# Mutating a minibinder against a GBD/FH3 domain-containing protein

Our target is a GBD/FH3 domain-containing protein from Euteleostomi.

Target sequence: MTDVVKLLSAICIVGEENTLEKVLEAITTAGEWRGIERFSPIVQGLRDRSVQLQVACMQLINALVTSPDELDLRLHIRNEFMRCGLKEILPHLTTIRNEALDIQLKVFEEHKEEDMMEFSHRLEDIKCELEYPFHLNKHKIRIECPLLGRFSIIQNI

Starting binder: SGKALAKATKQVLSILKKISSRSAILTLAFLADLIIDGEKLTVDIKKQMIADFLEDEKDSPDYKKNQEDMTVVYNFVRPELEERAANN

Structure prediction before any mutation:
């Protein structure tokens, strides 16, 4: 198991961008074959007593969560892992005090924080657009504020 | 060792470049299945899964390529089955 997990991680990191999409679809397909949640086997590997397997599984999680270019996909995958049991096991993993594992846990938390900062900046940008719906050209007001109808302050003619 | 992982990674990536995207996803799905606890897939089940997965798109412009890729996919997953059988 550990060797296969390391191989999947390396394929995600070394492969081209479309390789990650194929790995994600493959993990989804394997989950469907077995009737399980697609990330459950990876999270289950974190519950194993083998520190080598725990490190390999955390490496694969980091590869899947950090490699996508799109913030929304990174947030989705990370949240799916968290709901699949990762949230509950993370505190235990920090008590193991293994150097390789602690590096992977730090990578996970740092990228999680970075993505939350990026998400917060996107929310602030959207909020600014909603609070400033007016432009010098009144016919653009509705086009440039497509998210909420409540900011449809109709300029007269 | 790290050398063995790097060699295996290059070998897999080389195979994935030579086959269709659909065949590549199937190959990677057999790898992903190896990390799932449970009964290992038999040779006959893997053969049927490969055939079904690649033949479902008979009208695809890639159908001929997918048929050619069946052998590549099968040979990729076969060595594991022989190793398991010897240990069982």
């Amino acid at each position: 198991m550990t060797d296969v997990v390391k191989l999947l991680s390396a394929i995600c990191i070394v492969g081209e961008e479309n390789t990650l999409e194929k790995v994600l679809e493959a993990i989804t397909t394997a989950g469907e074959w077995r009737g399980i949640e697609r990330f459950s086997p990876i999270v289950q590997g974190l519950r194993d007593r083998s520190v080598q397997l725990q490190v390999a599984c955390m490496q694969l999680i980091n590869a899947l969560v950090t490699s996508p270019d799109e913030l929304d996909l990174r947030l989705h995958i990370r949240n799916e892992f968290m709901r699949c049991g990762l949230k509950e096991i993370l505190p235990h993993l920090t008590t193991i005090r293994n150097e390789a594992l602690d590096i992977q846990l730090k990578v996970f938390e740092e990228h999680k924080e970075e993505d939350m900062m990026e998400f917060s900046h996107r929310l602030e940008d959207i909020k600014c657009e909603l609070e400033y719906p007016f432009h010098l050209n009144k016919h653009k007001i509705r086009i440039e504020c497509p998210l909420l109808g409540r900011f449809s302050i109709i300029q007269n003619i | 060792s790290g050398k063995a992982l790097a060699k295996a990674t290059k070998q897999v990536l080389s195979i994935l470049k030579k086959i269709s995207s659909r065949s590549a996803i199937l190959t990677l799905a057999f790898l992903a299945d190896l990390i799932i606890d449970g009964e290992k897939l038999t040779v006959d089940i893997k053969k049927q899964m490969i055939a079904d997965f690649l033949e479902d798109e008979k009208d695809s412009p890639d159908y001929k390529k997918n048929q050619e890729d069946m052998t590549v996919v099968y040979n990729f997953v076969r060595p594991e089955l022989e190793e398991r059988a010897a240990n069982n």

Every binding verdict here rests on computed assessments of predicted structures, not on measurements.

## The target's I11 and P41 patches

If T9L+S21D+A32Y is tested, it should come out level with the running best, our starting design. Binder L9 adds target L7 and V14 to threonine's contacts, and D21 forms a salt bridge with target K22. Where alanine meets only target I27, Y32 also reaches A30, P41 and I42 and hydrogen-bonds to the R38 backbone. The richer contacts bring no net gain, so we keep the start.

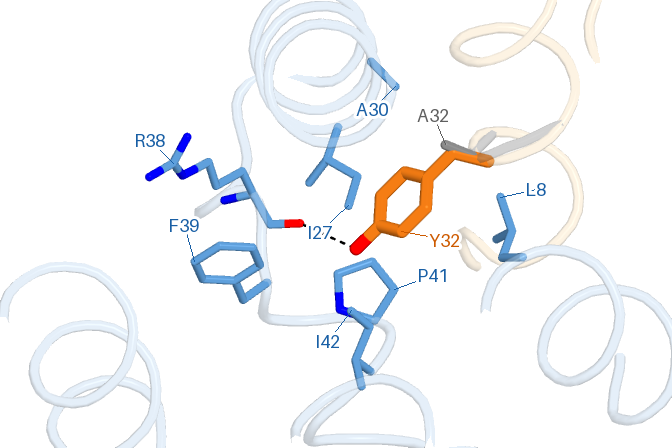
A32Y, old side chain gray and new one orange, with target residues including I27, R38 and P41 in blue. Dashes in these pictures mark polar contacts in a single prediction; the text counts only contacts that most of the models share.

Consider A32Y+N66F+D69L. Relative to the running best, predicted affinity is raised. Binder Y32 again spans the target from I27 to I42, with the same backbone hydrogen bond. Positions 66 and 69, on binder helix 4, have no lasting target contact before or after. The tyrosine plausibly fills space that alanine leaves open, but its contribution isn't isolated. We carry all three mutations forward.

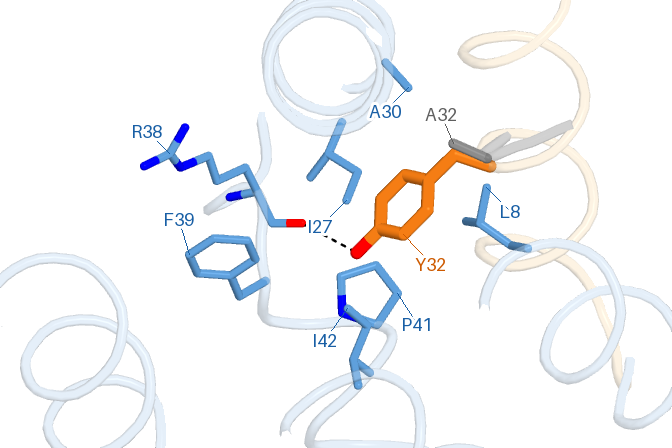
A32Y among target I27, A30, R38, P41 and I42.

What T9L+S21D+D33E does, basically, is reduce predicted binding. On binder helix 1, leucine adds target L7. On helix 2, D21 pairs with target K22, and E33 keeps aspartate's contacts with target W33 and R34. Binder L13 slips off target G15, but nothing here clearly explains the decline.

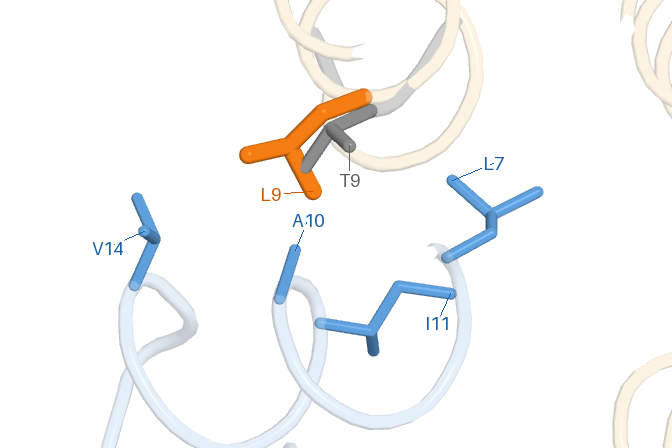
T9L beside target L7, A10, I11 and V14.

The predicted binding verdict on T9L+K46L is an improvement. Binder L9 keeps threonine's contacts with target A10, I11 and V14 and adds L7, a nonpolar patch that should suit leucine. Position 46, on binder helix 3, stays off the target. Since T9L also appears in mutants that gain nothing, its companions seem to matter. This mutant becomes the running best.

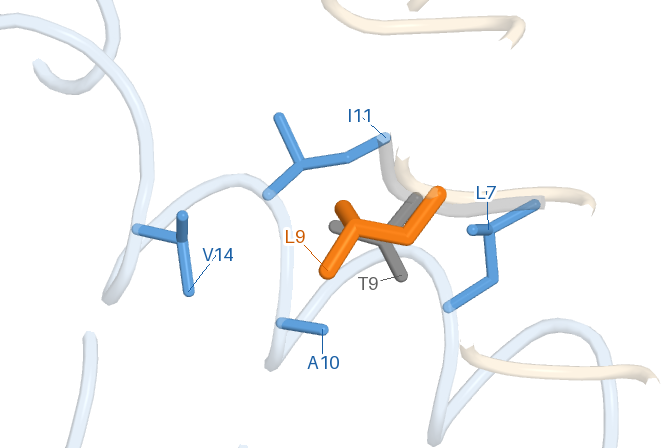
T9L facing target L7, A10, I11 and V14.

## Binder helix 2 and the adjoining loop

The predicted effect of L26V+E39D+L81I on binding is neutral. The shorter V26 only grazes target W33, loop residue D39 remains a negative charge near target D48, and binder position 81 loses a faint contact with target M1. Those lost contacts look dispensable, though we keep the running best.

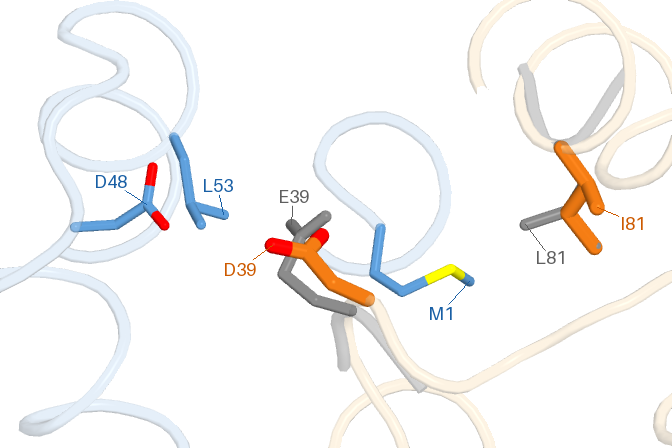
E39D and L81I with target M1, D48 and L53.

A24F+D37A, compared with the running best, is predicted to preserve affinity. Phenylalanine settles against target T19 and K22, where alanine hardly reaches, while binder position 37 gives up its salt bridge to target R34. Gain and loss may cancel, or both may be small. Neither mutation is kept.

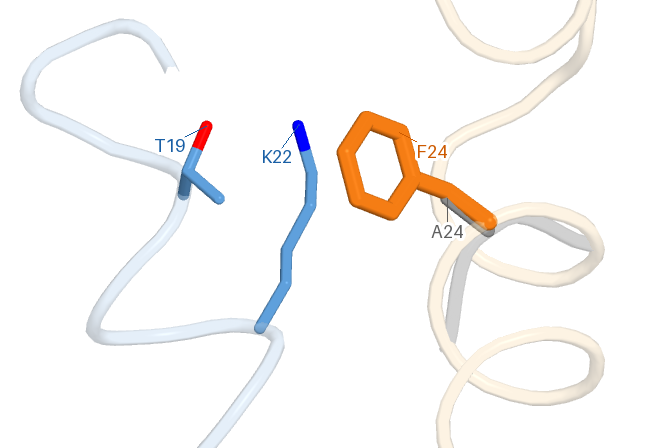
A24F next to target T19 and K22.

If L9M+A29I+F30E is tested, it should come out far behind the running best. Methionine loses leucine's hold on target I11 and V14. Binder I29 meets the same target A26, T29 and W33 as alanine, with more bulk, and E30 loses a light touch on W33. Poorer hydrophobic packing is one possible cause, alongside crowding and the new charge.

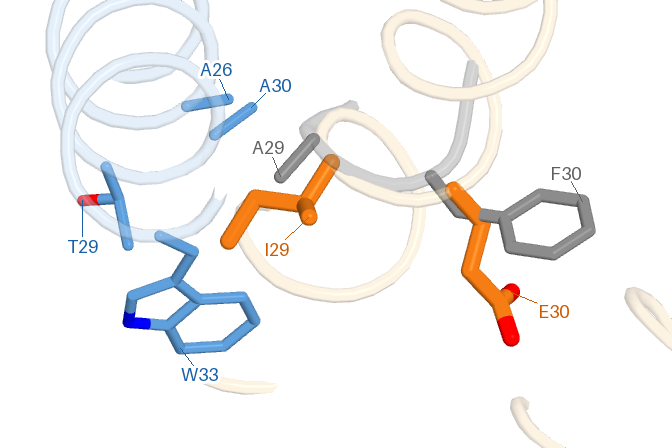
A29I and F30E with target A26, T29, A30 and W33.

Now consider L28W+I36V. Relative to the running best, modelled affinity is sharply lowered. Tryptophan keeps leucine's contacts with target I11, K22 and V23 and adds A26, but binder L13 comes away from target I11 and V14. Perhaps the large ring props the helices apart. The smaller V36 also loses target A30, so either mutation could be responsible.

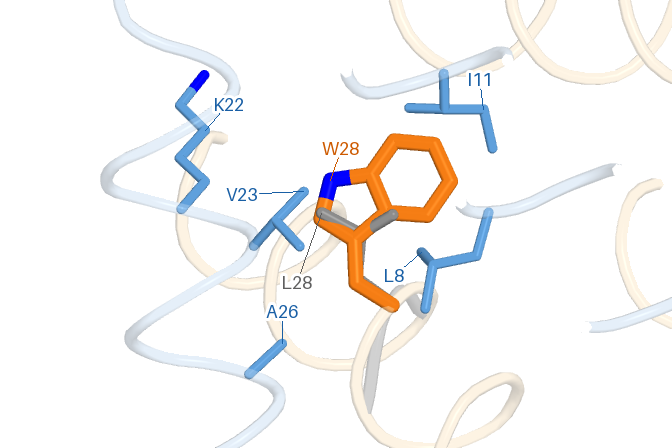
L28W among target L8, I11, K22, V23 and A26.

Basically, A29V+L31Y leaves predicted binding as it is. Valine adds target A30 to alanine's contacts, and binder position 31 trades target V4 for L7. So position 29 appears to accept a modestly larger, branched side chain. The running best stands.

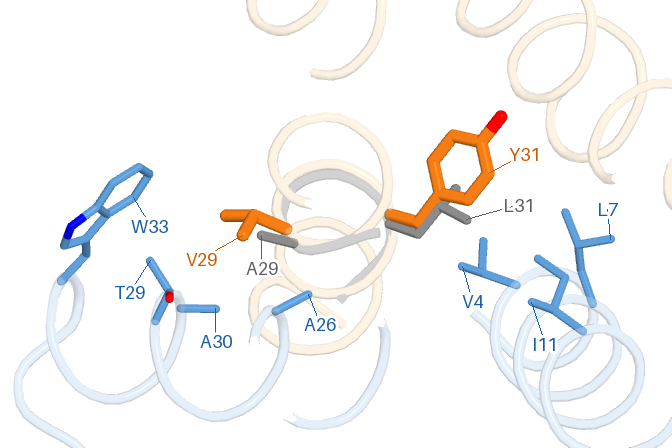
A29V and L31Y with target V4, L7, A26, A30 and W33.

For I25F+D33M+M49L, the computed verdict is that binding holds steady. Binder position 25 shifts from target K22 toward T29. M33 gives up aspartate's salt bridge and hydrogen bond to target R34 and lies against W33 instead, so packing may make up for the lost polar contacts. Binder position 49 only brushes R34 either way. We keep none of these.

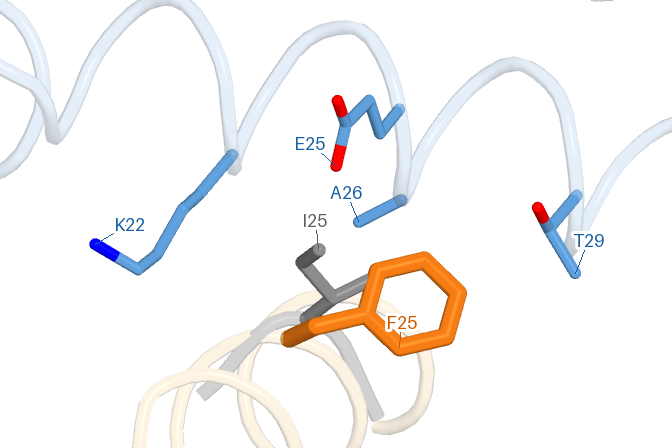
I25F alongside target K22, E25, A26 and T29.

## Around the target's K22, E25 and D48

The expected effect of L13F+I25L+E39K on binding is detrimental. Binder F13 adds target G15, and K39 turns a like-charge encounter with target D48 into a salt bridge. Meanwhile L25 loses target K22, and binder L41 leaves target M1. Lost packing may outweigh the charge pair, since exposed salt bridges are often worth little.

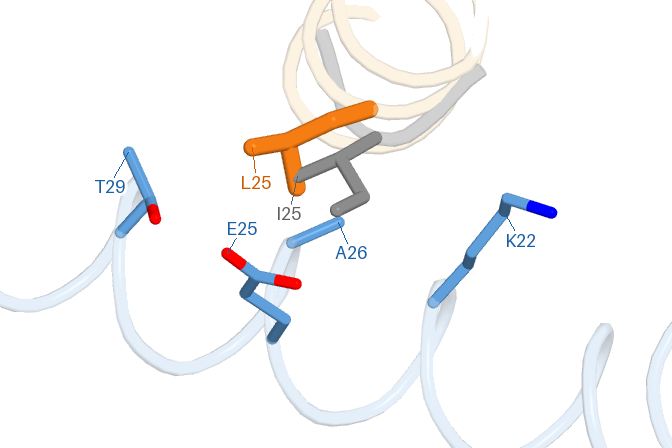
I25L alongside target K22, E25, A26 and T29.

Compared with the running best, S21Y+L34W+E39N is predicted to preserve affinity. Tyrosine reaches beyond serine to rest on target K22 and hydrogen-bond with E25, and N39 replaces the like charge near target D48 with a hydrogen bond. However, binder W34 only skims target V4, where leucine sits snugly, which may offset those gains. The running best is unchanged.

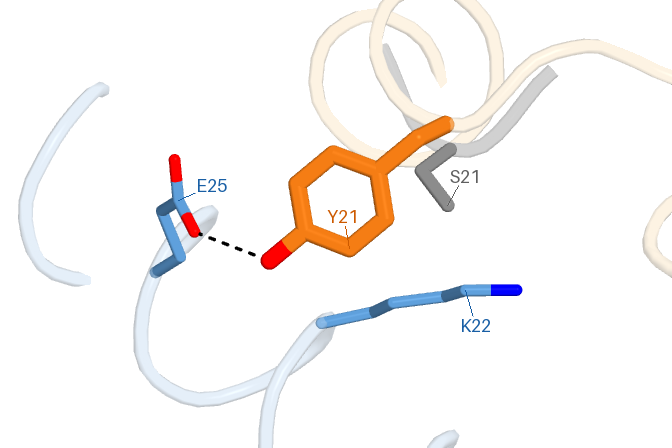
S21Y near target K22 and E25.

## The target's first helix and its W33–R34 edge

If we test L5I+D37V+F76L, it should come out level with the running best. Binder position 5 trades target L7 for D3, V37 loses the salt bridge to target R34, and L76 keeps phenylalanine's contacts with target D3 and L7. Once again, the bridge from position 37 looks optional. Nothing is carried forward.

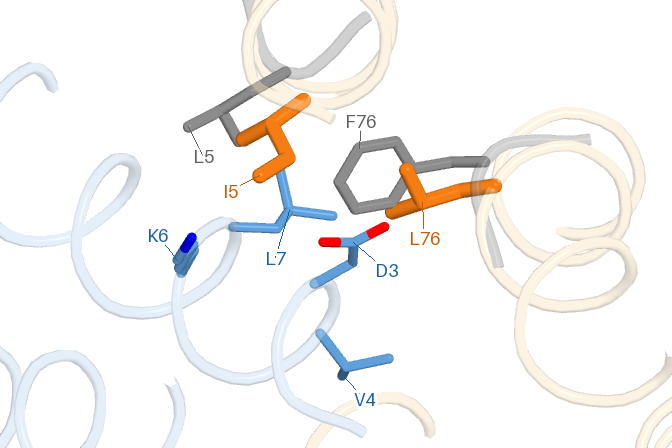
L5I and F76L with target D3, V4, K6 and L7.

Consider L9T+Y32A+D33L. Predicted affinity is neither raised nor lowered, and the running best stays. Back at their starting residues, binder positions 9 and 32 retain only target A10 and I27, respectively. L33 exchanges polar bonds to target R34 for packing against A30, W33 and R34. That may compensate, or L9 and Y32 may matter less than their contacts suggest.

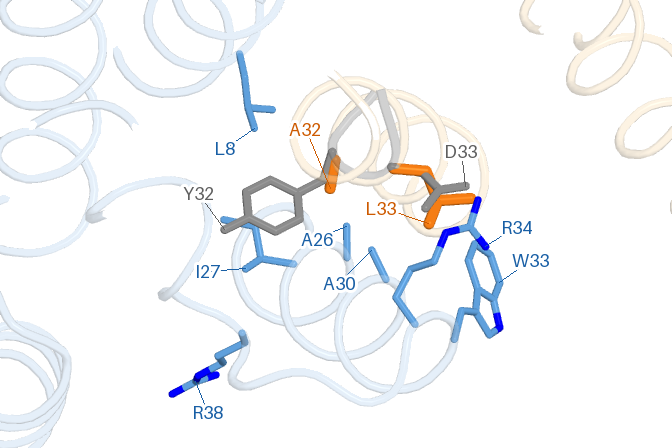
Y32A and D33L with target I27, A30, W33, R34 and R38.

What D33E+A51D does is leave modelled binding where it is. The longer E33 keeps the salt bridge to target R34, loses the backbone hydrogen bond and leans on target W33. Position 51, on binder helix 3, stays clear of the target. We leave both mutations behind.

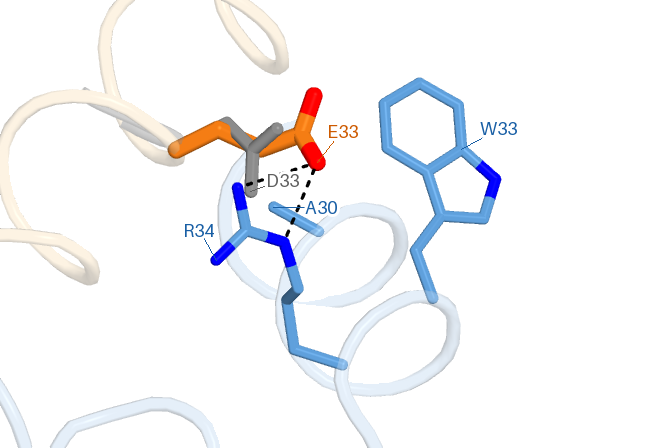
D33E beside target A30, W33 and R34.

The predicted verdict on L5Y+L81K is much weaker binding. Leucine at binder position 5 nestles against target K6 and L7, whereas tyrosine makes only glancing contact. K81 loses a faint touch on target M1. Binder L9, L28 and L34 also lose hydrophobic contacts, suggesting a wider shift, though we can't assign it to either mutation alone.

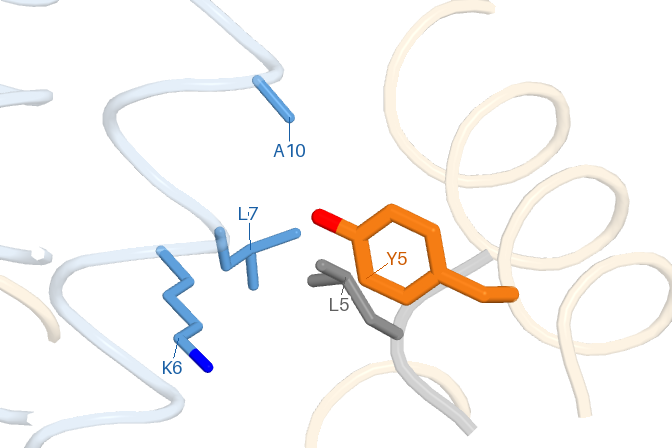
L5Y near target K6, L7 and A10.

The computed effect of A8T+A24K+D33E on binding is neutral. Threonine firms up alanine's light contact with target L7, K24 merely brushes target E16 and K22, and E33 again preserves the salt bridge to target R34. These positions seem tolerant, and the running best remains.

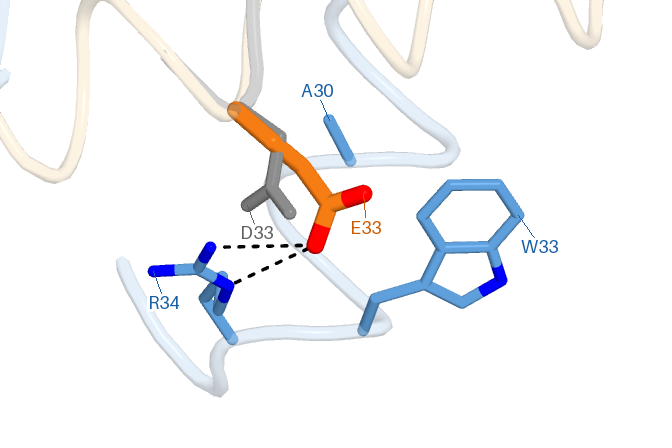
D33E with target A30, W33 and R34.

L28I+E39R+V77P, compared with the running best, is predicted to reduce affinity greatly. Isoleucine trades target I11 for A26, R39 leaves target D48 for a backbone hydrogen bond with M1, and P77 moves from target V4 to D3. Binder L5 and L9 both lose target L7. Proline may distort binder helix 4, and isoleucine's branching may fit poorly at position 28.

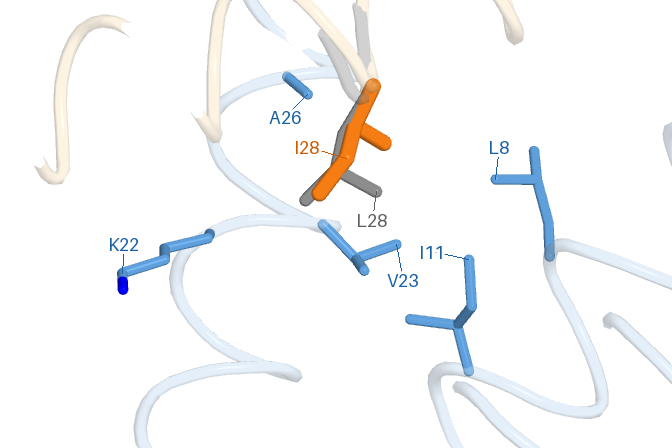
L28I among target L8, I11, K22, V23 and A26.

## The interface as a whole

The overall best carries T9L+A32Y+K46L+N66F+D69L. It is predicted to bind far better than the start, with a confidently modelled interface.

Final binder: SGKALAKALKQVLSILKKISSRSAILTLAFLYDLIIDGEKLTVDILKQMIADFLEDEKDSPDYKKFQELMTVVYNFVRPELEERAANN

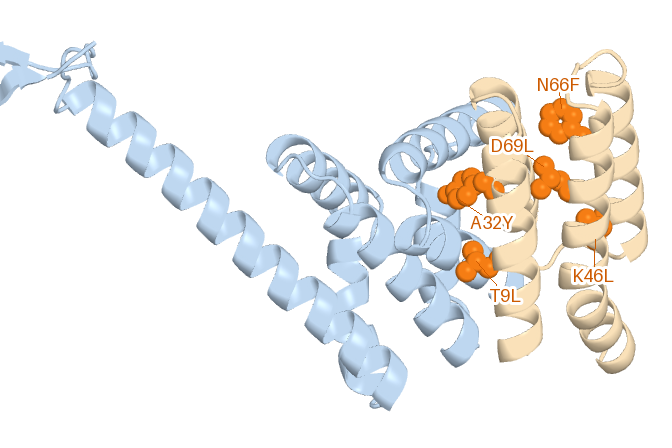
The final complex, target pale blue and binder pale orange, with side chains that differ from the start as orange spheres.

So what does this target want? The predictions favor leucines at binder positions 5, 9, 13 and 28, covering the target's nonpolar L7, I11, V14 and V23. Further along, they favor a design with tyrosine at 32 and isoleucine at 36 against target A30 and P41. The gains with L9 and Y32 come together with hydrophobic residues at 46, 66 and 69, away from the interface, so the credit is shared.

Facing target W33 and R34, binder position 33 accepts acidic or hydrophobic side chains, and nearby position 29 takes alanine or valine. Extra salt bridges at the rim bring no evident predicted benefit.

The things to avoid all come from combined mutations, so each remains a suspect: aromatic rings at binder positions 5 or 13, replacing leucine at 28, methionine at 9, isoleucine at 29, valine at 36, charges at 30 or 81, and proline in helix 4. Above all, the predictions favor keeping the leucine packing around target L7 and I11 intact.